Interviewer: The target is an ATP-dependent DNA helicase RecG C-terminal domain-containing protein from Eubacteriales: MCEELGTGWDKIVIACEISQLPAPKIELFETSTRVTLYSELPYTNMSPEDKLRACYLHACIKQVQGEQLTNSSLRERFGIKDSSAGSISRLIKDAVRLQLIKPLDPNTAPRYMK

The starting binder is a nanobody, numbered sequentially along its chain: EVQLQASGGGLVQAGGSLRLSCAASGSIFGKYVLAWYRQSPGKERELVAKSFGGIPLYADSVKGRFTISNDAAKNTVDLQMNSLKPEDTAVYYCNAVKIRDEDDDDDDENVWGQGTQVTVSS

Structure prediction before any mutation:
């Protein structure tokens, strides 16, 4: 995903993260491409797919920046409080189960990559 | 439980193209992570392409040659395979893994279609 759109797509994803919006969606069809940009939506009202898309794209941006996804970075991305760490831990576990992200090293502080 | 059926395999010369299609028996978009895998004789099944919310993920060996796409009208996930090589010869399988809802007791639903043979001759 990040590789296919180059710097333009990366800028769109970063802009959505800065504004704490749902992550943008790109859909490839046989002869066309659709990009969807979303308006403000509270984390609790996001669908499971919306949350997972944001998680995956956050990991992609971190990889480009030479950094890793953490529970704390993802809470900041969503604009939610430290008390929501449990919800983010569950989201991360599902993203790992679906093989969208993977743990970096089980012997250090939890960190994740694309 | 959704059921998947892969089709479109066949024999093609190197440099040729094929289009695989994975038809689903029920609603799949937004609910499942969809994928194409392949398995050559004597090797483990390997990921070829994955589609999540319209986000394509590809194995390095197929990037730039294969394209995964959704067809909502046909309820299919398609794999366009271009610039085929003999090493692409394998049985291709489509796969759907359910996106977990917090309260869903069926969180581990993982469905496989029957394979379709792709053979690329020199």
């Amino acid at each position: 995903m990040c590789e296919e759109l180059g710097t333009g797509w990366d800028k769109i994803v970063i802009a959505c993260e800065i504004s704490q919006l749902p992550a943008p969606k790109i859909e490839l069809f046989e002869t066309s491409t659709r990009v969807t940009l979303y308006s403000e939506l509270p984390y609790t009202n996001m669908s499971p797919e919306d949350k997972l898309r944001a998680c995956y794209l956050h990991a992609c941006i971190k990889q480009v920046q030479g950094e890793q996804l953490t529970n704390s970075s993802l809470r900041e991305r969503f604009g939610i409080k430290d008390s929501s760490a449990g919800s983010i831990s569950r989201l991360i576990k599902d993203a790992v189960r679906l093989q969208l992200i993977k743990p970096l090293d089980p012997n250090t502080a939890p960190r994740y990559m694309k | 439980e959704v059921q998947l059926q892969a089709s479109g395999g066949g024999l093609v010369q190197a440099g040729g193209s094929l289009r695989l299609s994975c038809a689903a028996s029920g609603s799949i978009f937004g609910k499942y992570v969809l994928a194409w895998y392949r398995q050559s004789p004597g090797k483990e099944r390997e990921l070829v392409a994955k589609s999540f919310g319209g986000i394509p993920l590809y194995a390095d060996s197929v990037k730039g040659r294969f394209t995964i796409s959704n067809d909502a009208a046909k309820n299919t996930v398609d794999l366009q395979m271009n610039s085929l090589k003999p090493e692409d010869t394998a049985v291709y399988y489509c796969n759907a893994v359910k996106i977990r809802d917090e309260d869903d007791d069926d969180d581990d639903e993982n469905v496989w279609g029957q394979g379709t043979q792709v053979t690329v001759s020199s």

How does it sit?

Designer: All structures and binding changes here are computed, with none confirmed by measurement. In CDR2, F52 and I55 cover a helical stretch of the target spanning E49 to L57. CDR3 sets I99 against target P48, E49 and L52, and R100 against target D94 and R97. Binder V33, K50 and V97 surround target L98. This design is the first baseline, and each variant is compared with the best so far.

Interviewer: Is G53A, in CDR2, deleterious to binding?

Designer: No, it is predicted to be neutral. Glycine's backbone hydrogen bond to target E49 gives way to alanine's contacts with target E49 and R53, apparently an even trade. The baseline keeps glycine.

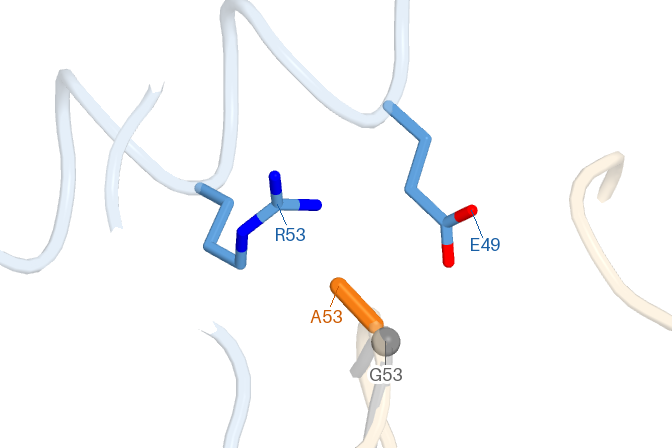
G53A beside target E49 and R53, with the old side chain gray, the new one orange and target residues blue. Each close-up shows one of several predicted models, with close polar atoms joined by dashes; a bond that most other predictions lack is treated as absent in the text.

Interviewer: Is V97A, in CDR3, tolerated without loss of affinity?

Designer: Yes, and predicted affinity even improves, making this the baseline. Valine rests against target L98, which alanine only grazes, while binder F52 shifts from target E49 to Y56. Removing a branched side chain may let the interface settle, though the contacts don't establish that.

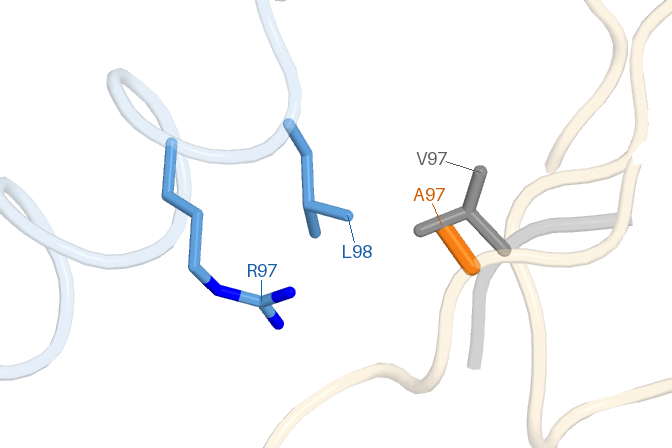
V97A with target R97 and L98.

Interviewer: Is V33I+R100L worse at binding than the baseline?

Designer: Yes, it is predicted to be worse, and is dropped. In CDR1, isoleucine adds target L100 to valine's contact with L98. In CDR3, leucine keeps arginine's backbone hydrogen bond to target D94 but cannot form its salt bridge. Despite new polar contacts elsewhere, binder G53 loses its bond to target E49, and I55 leaves target R53. Neither replacement can be blamed alone.

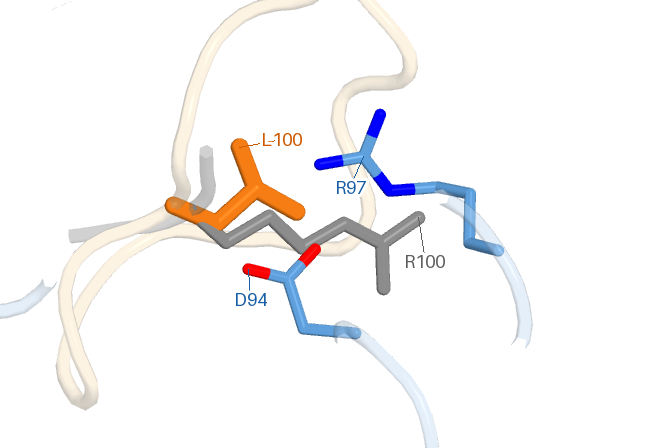
R100L with target D94 and R97.

Interviewer: Is P56N+K98R a stronger binder or a weaker one?

Designer: A stronger one, by prediction, and both replacements join the baseline. In CDR2, proline by now lies against target M1, which asparagine merely brushes. In CDR3, arginine keeps lysine's backbone hydrogen bond to target R97. These contacts don't explain the gain or show which replacement supplies it.

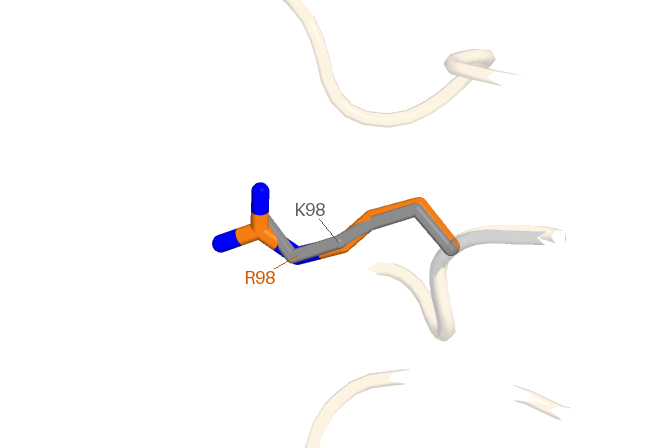
K98R, with no target residue close enough to be drawn.

Interviewer: Is I55S+D108W expected to enhance affinity or reduce it?

Designer: It is expected to reduce it greatly, so the baseline stands. Isoleucine spans target M1, R53, Y56 and L57, whereas small, polar serine reaches only Y56. In CDR3, tryptophan swaps a salt bridge to target R97 for contact with target D94 and R97, and binder R98 and R100 lose their backbone hydrogen bonds. Both lost hydrophobic cover and a disturbed CDR3 could contribute.

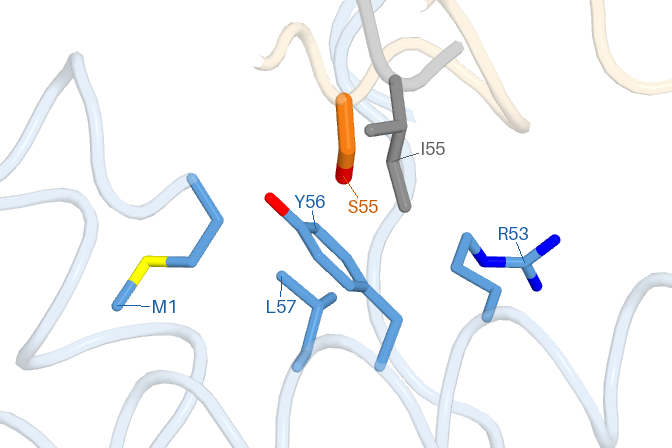
I55S with target M1, R53, Y56 and L57.

Interviewer: Is F52K+G53Q deleterious?

Designer: Yes, severely so in the prediction, and it is discarded. Phenylalanine lies among target L52, R53, Y56 and L100, and glycine bonds to target E49. The variant cannot be placed reliably, so its contacts are unknown. A charge in that largely hydrophobic patch is plausibly costly, but glutamine may matter too.

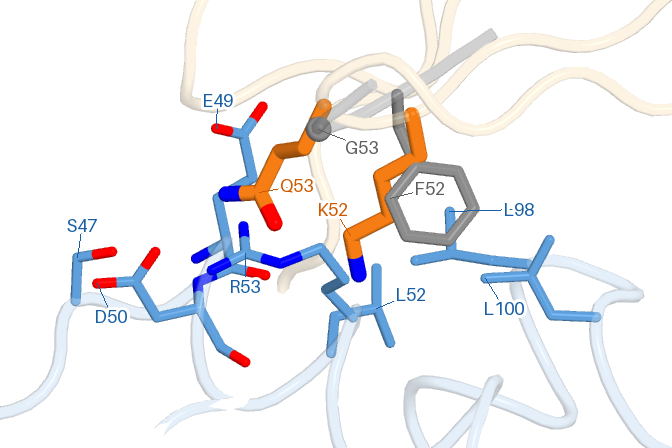
F52K+G53Q laid onto the earlier design's pose, with target residues including E49, L52, R53 and L100.

Interviewer: Is L57V+E102D tolerated?

Designer: Yes, with predicted affinity about unchanged, so the baseline stays. Both side chains shorten. In CDR2, valine nearly loses leucine's contact with target Y56. In CDR3, aspartate gives up glutamate's salt bridge to target R90 and only skims target K51 and R90. Neither original contact seems essential.

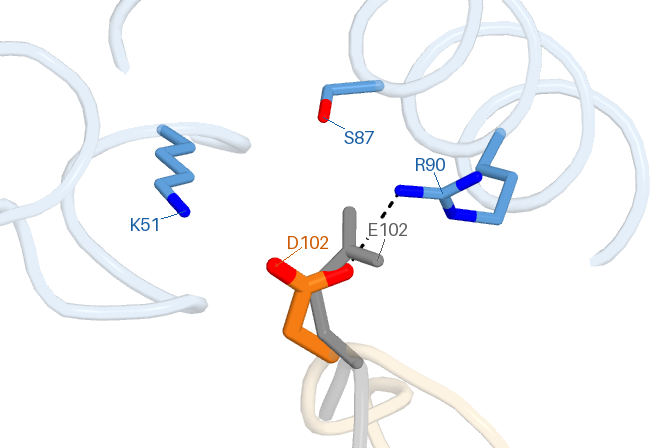
E102D with target K51, S87 and R90.

Interviewer: Does E102Y bind worse than the baseline?

Designer: No, they are predicted to be comparable, and glutamate stays. Tyrosine lies along target R90 and hydrogen-bonds to its backbone, perhaps making up for the salt bridge.

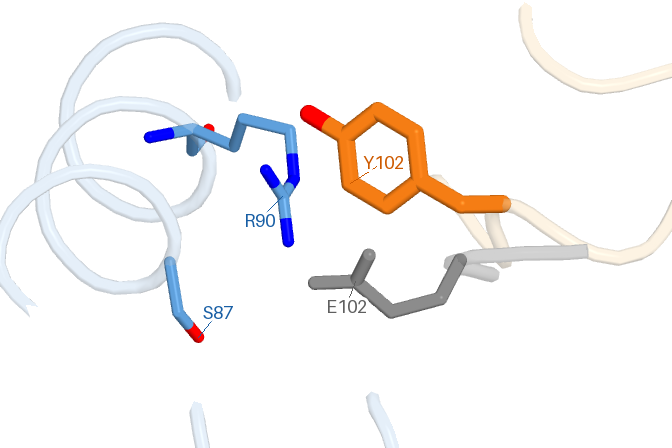
E102Y with target S87 and R90.

Interviewer: Is F52Y stronger or weaker?

Designer: Weaker, according to the prediction, so phenylalanine remains. Tyrosine keeps target L52 but loses target R53, Y56 and L100. Only a hydroxyl is added, which suggests a snug site with little room for a polar tip.

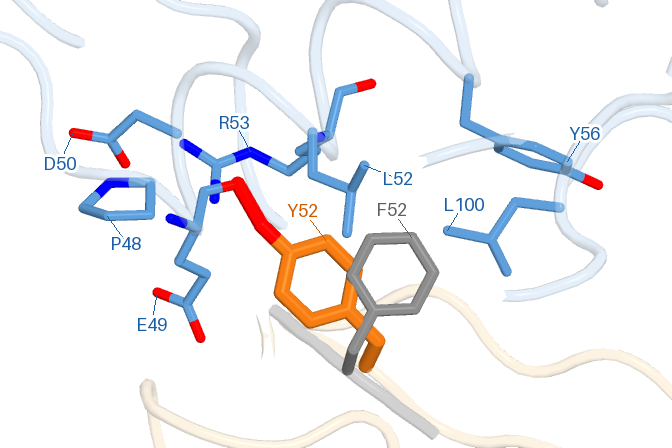
F52Y with target residues including L52, R53, Y56 and L100.

Interviewer: Should R100Y+E102D enhance affinity or reduce it?

Designer: Neither is expected, and the baseline holds. Tyrosine loses the salt bridge to target D94, keeps the backbone bond, and hydrogen-bonds to target R90. Aspartate pairs with R90 as glutamate does. Binder D108 also loses its salt bridge to target R97, so these charge pairs look negotiable.

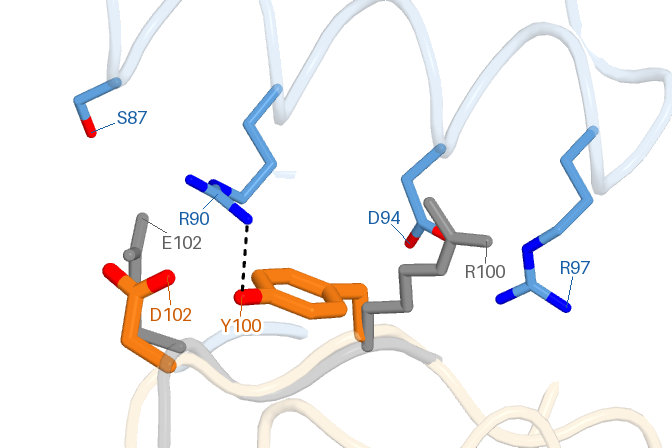
R100Y+E102D with target S87, R90, D94 and R97.

Interviewer: Is E102D deleterious on its own?

Designer: No, it is modelled as neutral and is not adopted. The salt bridge moves from target R90 to target K51. With both positive residues nearby, an acid apparently has a choice of partners.

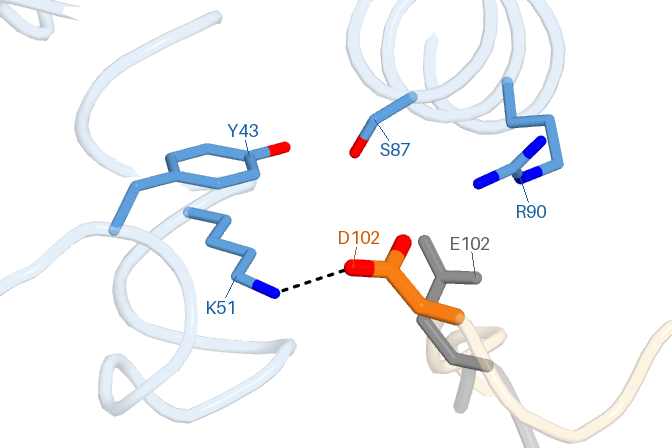
E102D with target Y43, K51, S87 and R90.

Interviewer: Is A97M+E102Y tolerated?

Designer: Yes, predicted affinity is much the same, leaving the baseline in place. Methionine restores the contact with target L98 that alanine hardly makes, and tyrosine leans on target R90 in place of the salt bridge. Size alone therefore seems not to explain alanine's advantage over valine; methionine may fit by being flexible and unbranched.

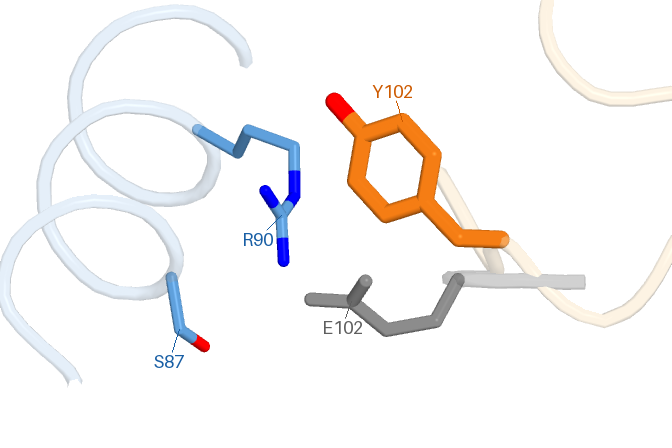
E102Y with target S87 and R90.

Interviewer: Is V33I+N56K worse than the baseline?

Designer: Yes, it is computed to bind worse and is set aside. Isoleucine reaches target L52 and L100 as well as L98, while lysine, like asparagine, scarcely meets target M1. Binder F52 loses target R53, and R100 loses its contact with target R97. Both variants containing V33I fare worse, hinting at crowding, though neither isolates it.

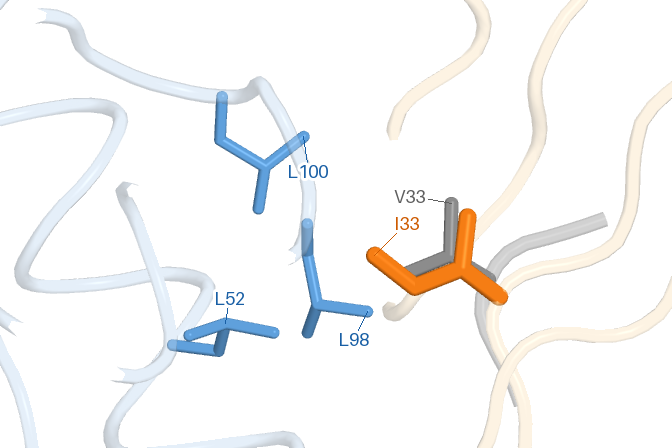
V33I with target L52, L98 and L100.

Interviewer: Is G30I+I99L stronger or weaker?

Designer: Much weaker in the prediction, so neither is kept. In CDR1, glycine just reaches target E49, and isoleucine finds no lasting partner. At position 99, leucine retains target E49 but loses target P48 and L52. The different branching may fit poorly, or losing glycine may strain CDR1.

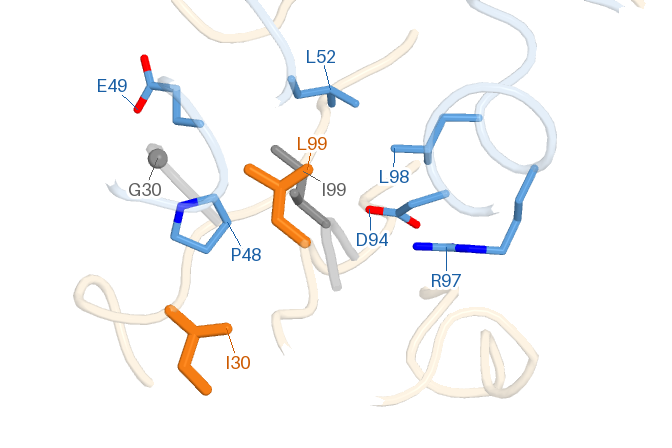
G30I+I99L with target residues including P48, E49 and L52.

Interviewer: Is D108Y expected to be enhancing or reducing?

Designer: It is expected to be neither, and aspartate stays. Tyrosine rests on target R97 instead of forming a salt bridge, and binder R100 loses its own bridge to target D94. Since an aromatic ring is tolerated here, I55S becomes the likelier culprit in I55S+D108W, although tryptophan is bulkier.

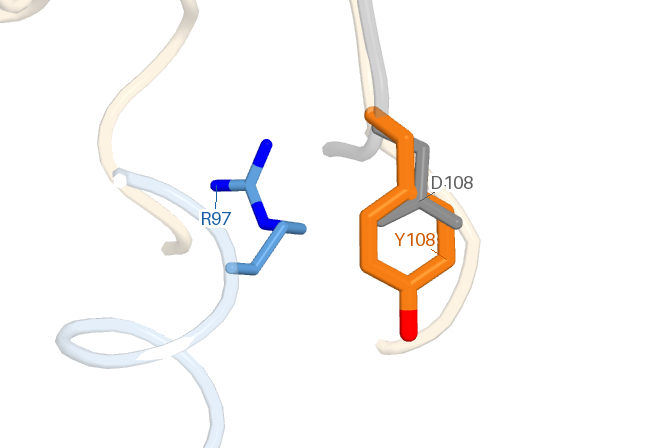
D108Y with target R97.

Interviewer: Is R98S deleterious?

Designer: No, the predicted effect is neutral, and arginine is retained. Serine makes the same backbone hydrogen bond to target R97, as lysine does, so that bond appears to need no particular side chain.

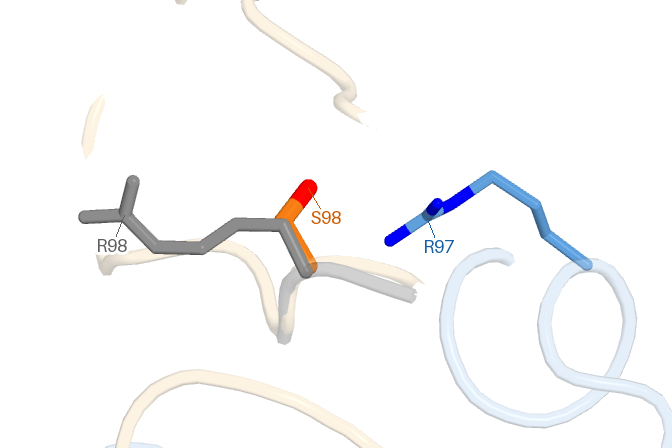
R98S with target R97.

Interviewer: Is R100T tolerated?

Designer: Yes, with predicted affinity essentially unchanged, so the baseline stands. Threonine keeps the backbone bond to target D94 and adds hydrogen bonds to target D94 and R97. It gives up the salt bridge but also takes a positive charge away from R97, which may balance out.

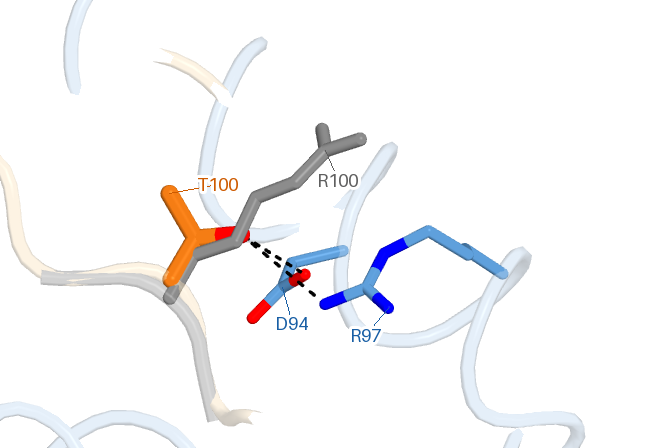
R100T with target D94 and R97.

Interviewer: Which design is best overall?

Designer: The one carrying P56N+V97A+K98R, predicted to bind far better than the start, with a confidently modelled interface: EVQLQASGGGLVQAGGSLRLSCAASGSIFGKYVLAWYRQSPGKERELVAKSFGGINLYADSVKGRFTISNDAAKNTVDLQMNSLKPEDTAVYYCNAARIRDEDDDDDDENVWGQGTQVTVSS

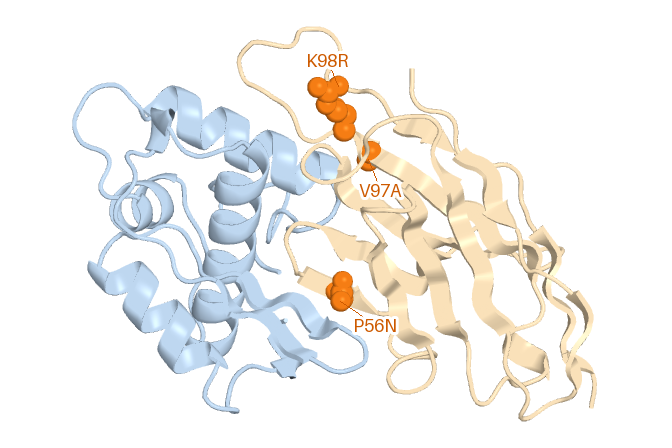
The whole final complex, with the target pale blue, the binder pale orange and side chains that differ from the start as orange spheres.

Interviewer: What does this target want from a binder?

Designer: The predictions favor closely fitted hydrophobic side chains over the target's P48 to L57 stretch and L100. That means phenylalanine at binder position 52 and, on evidence from paired replacements, isoleucine at 55 and 99. Near target L98, they favor keeping V33 and choosing alanine over valine at 97. N56 and R98 help as a pair, for unclear reasons.

The charged rim, around target R90, D94 and R97, is more forgiving. The best design has backbone hydrogen bonds there from binder positions 98 and 100, while the salt bridges from 100, 102 and 108 can be traded for other contacts at little predicted cost or gain. What the predictions argue against is a hydroxyl or charge at 52, a small polar residue at 55, and added bulk or altered branching at 33 and 99, even where it brings more contacts.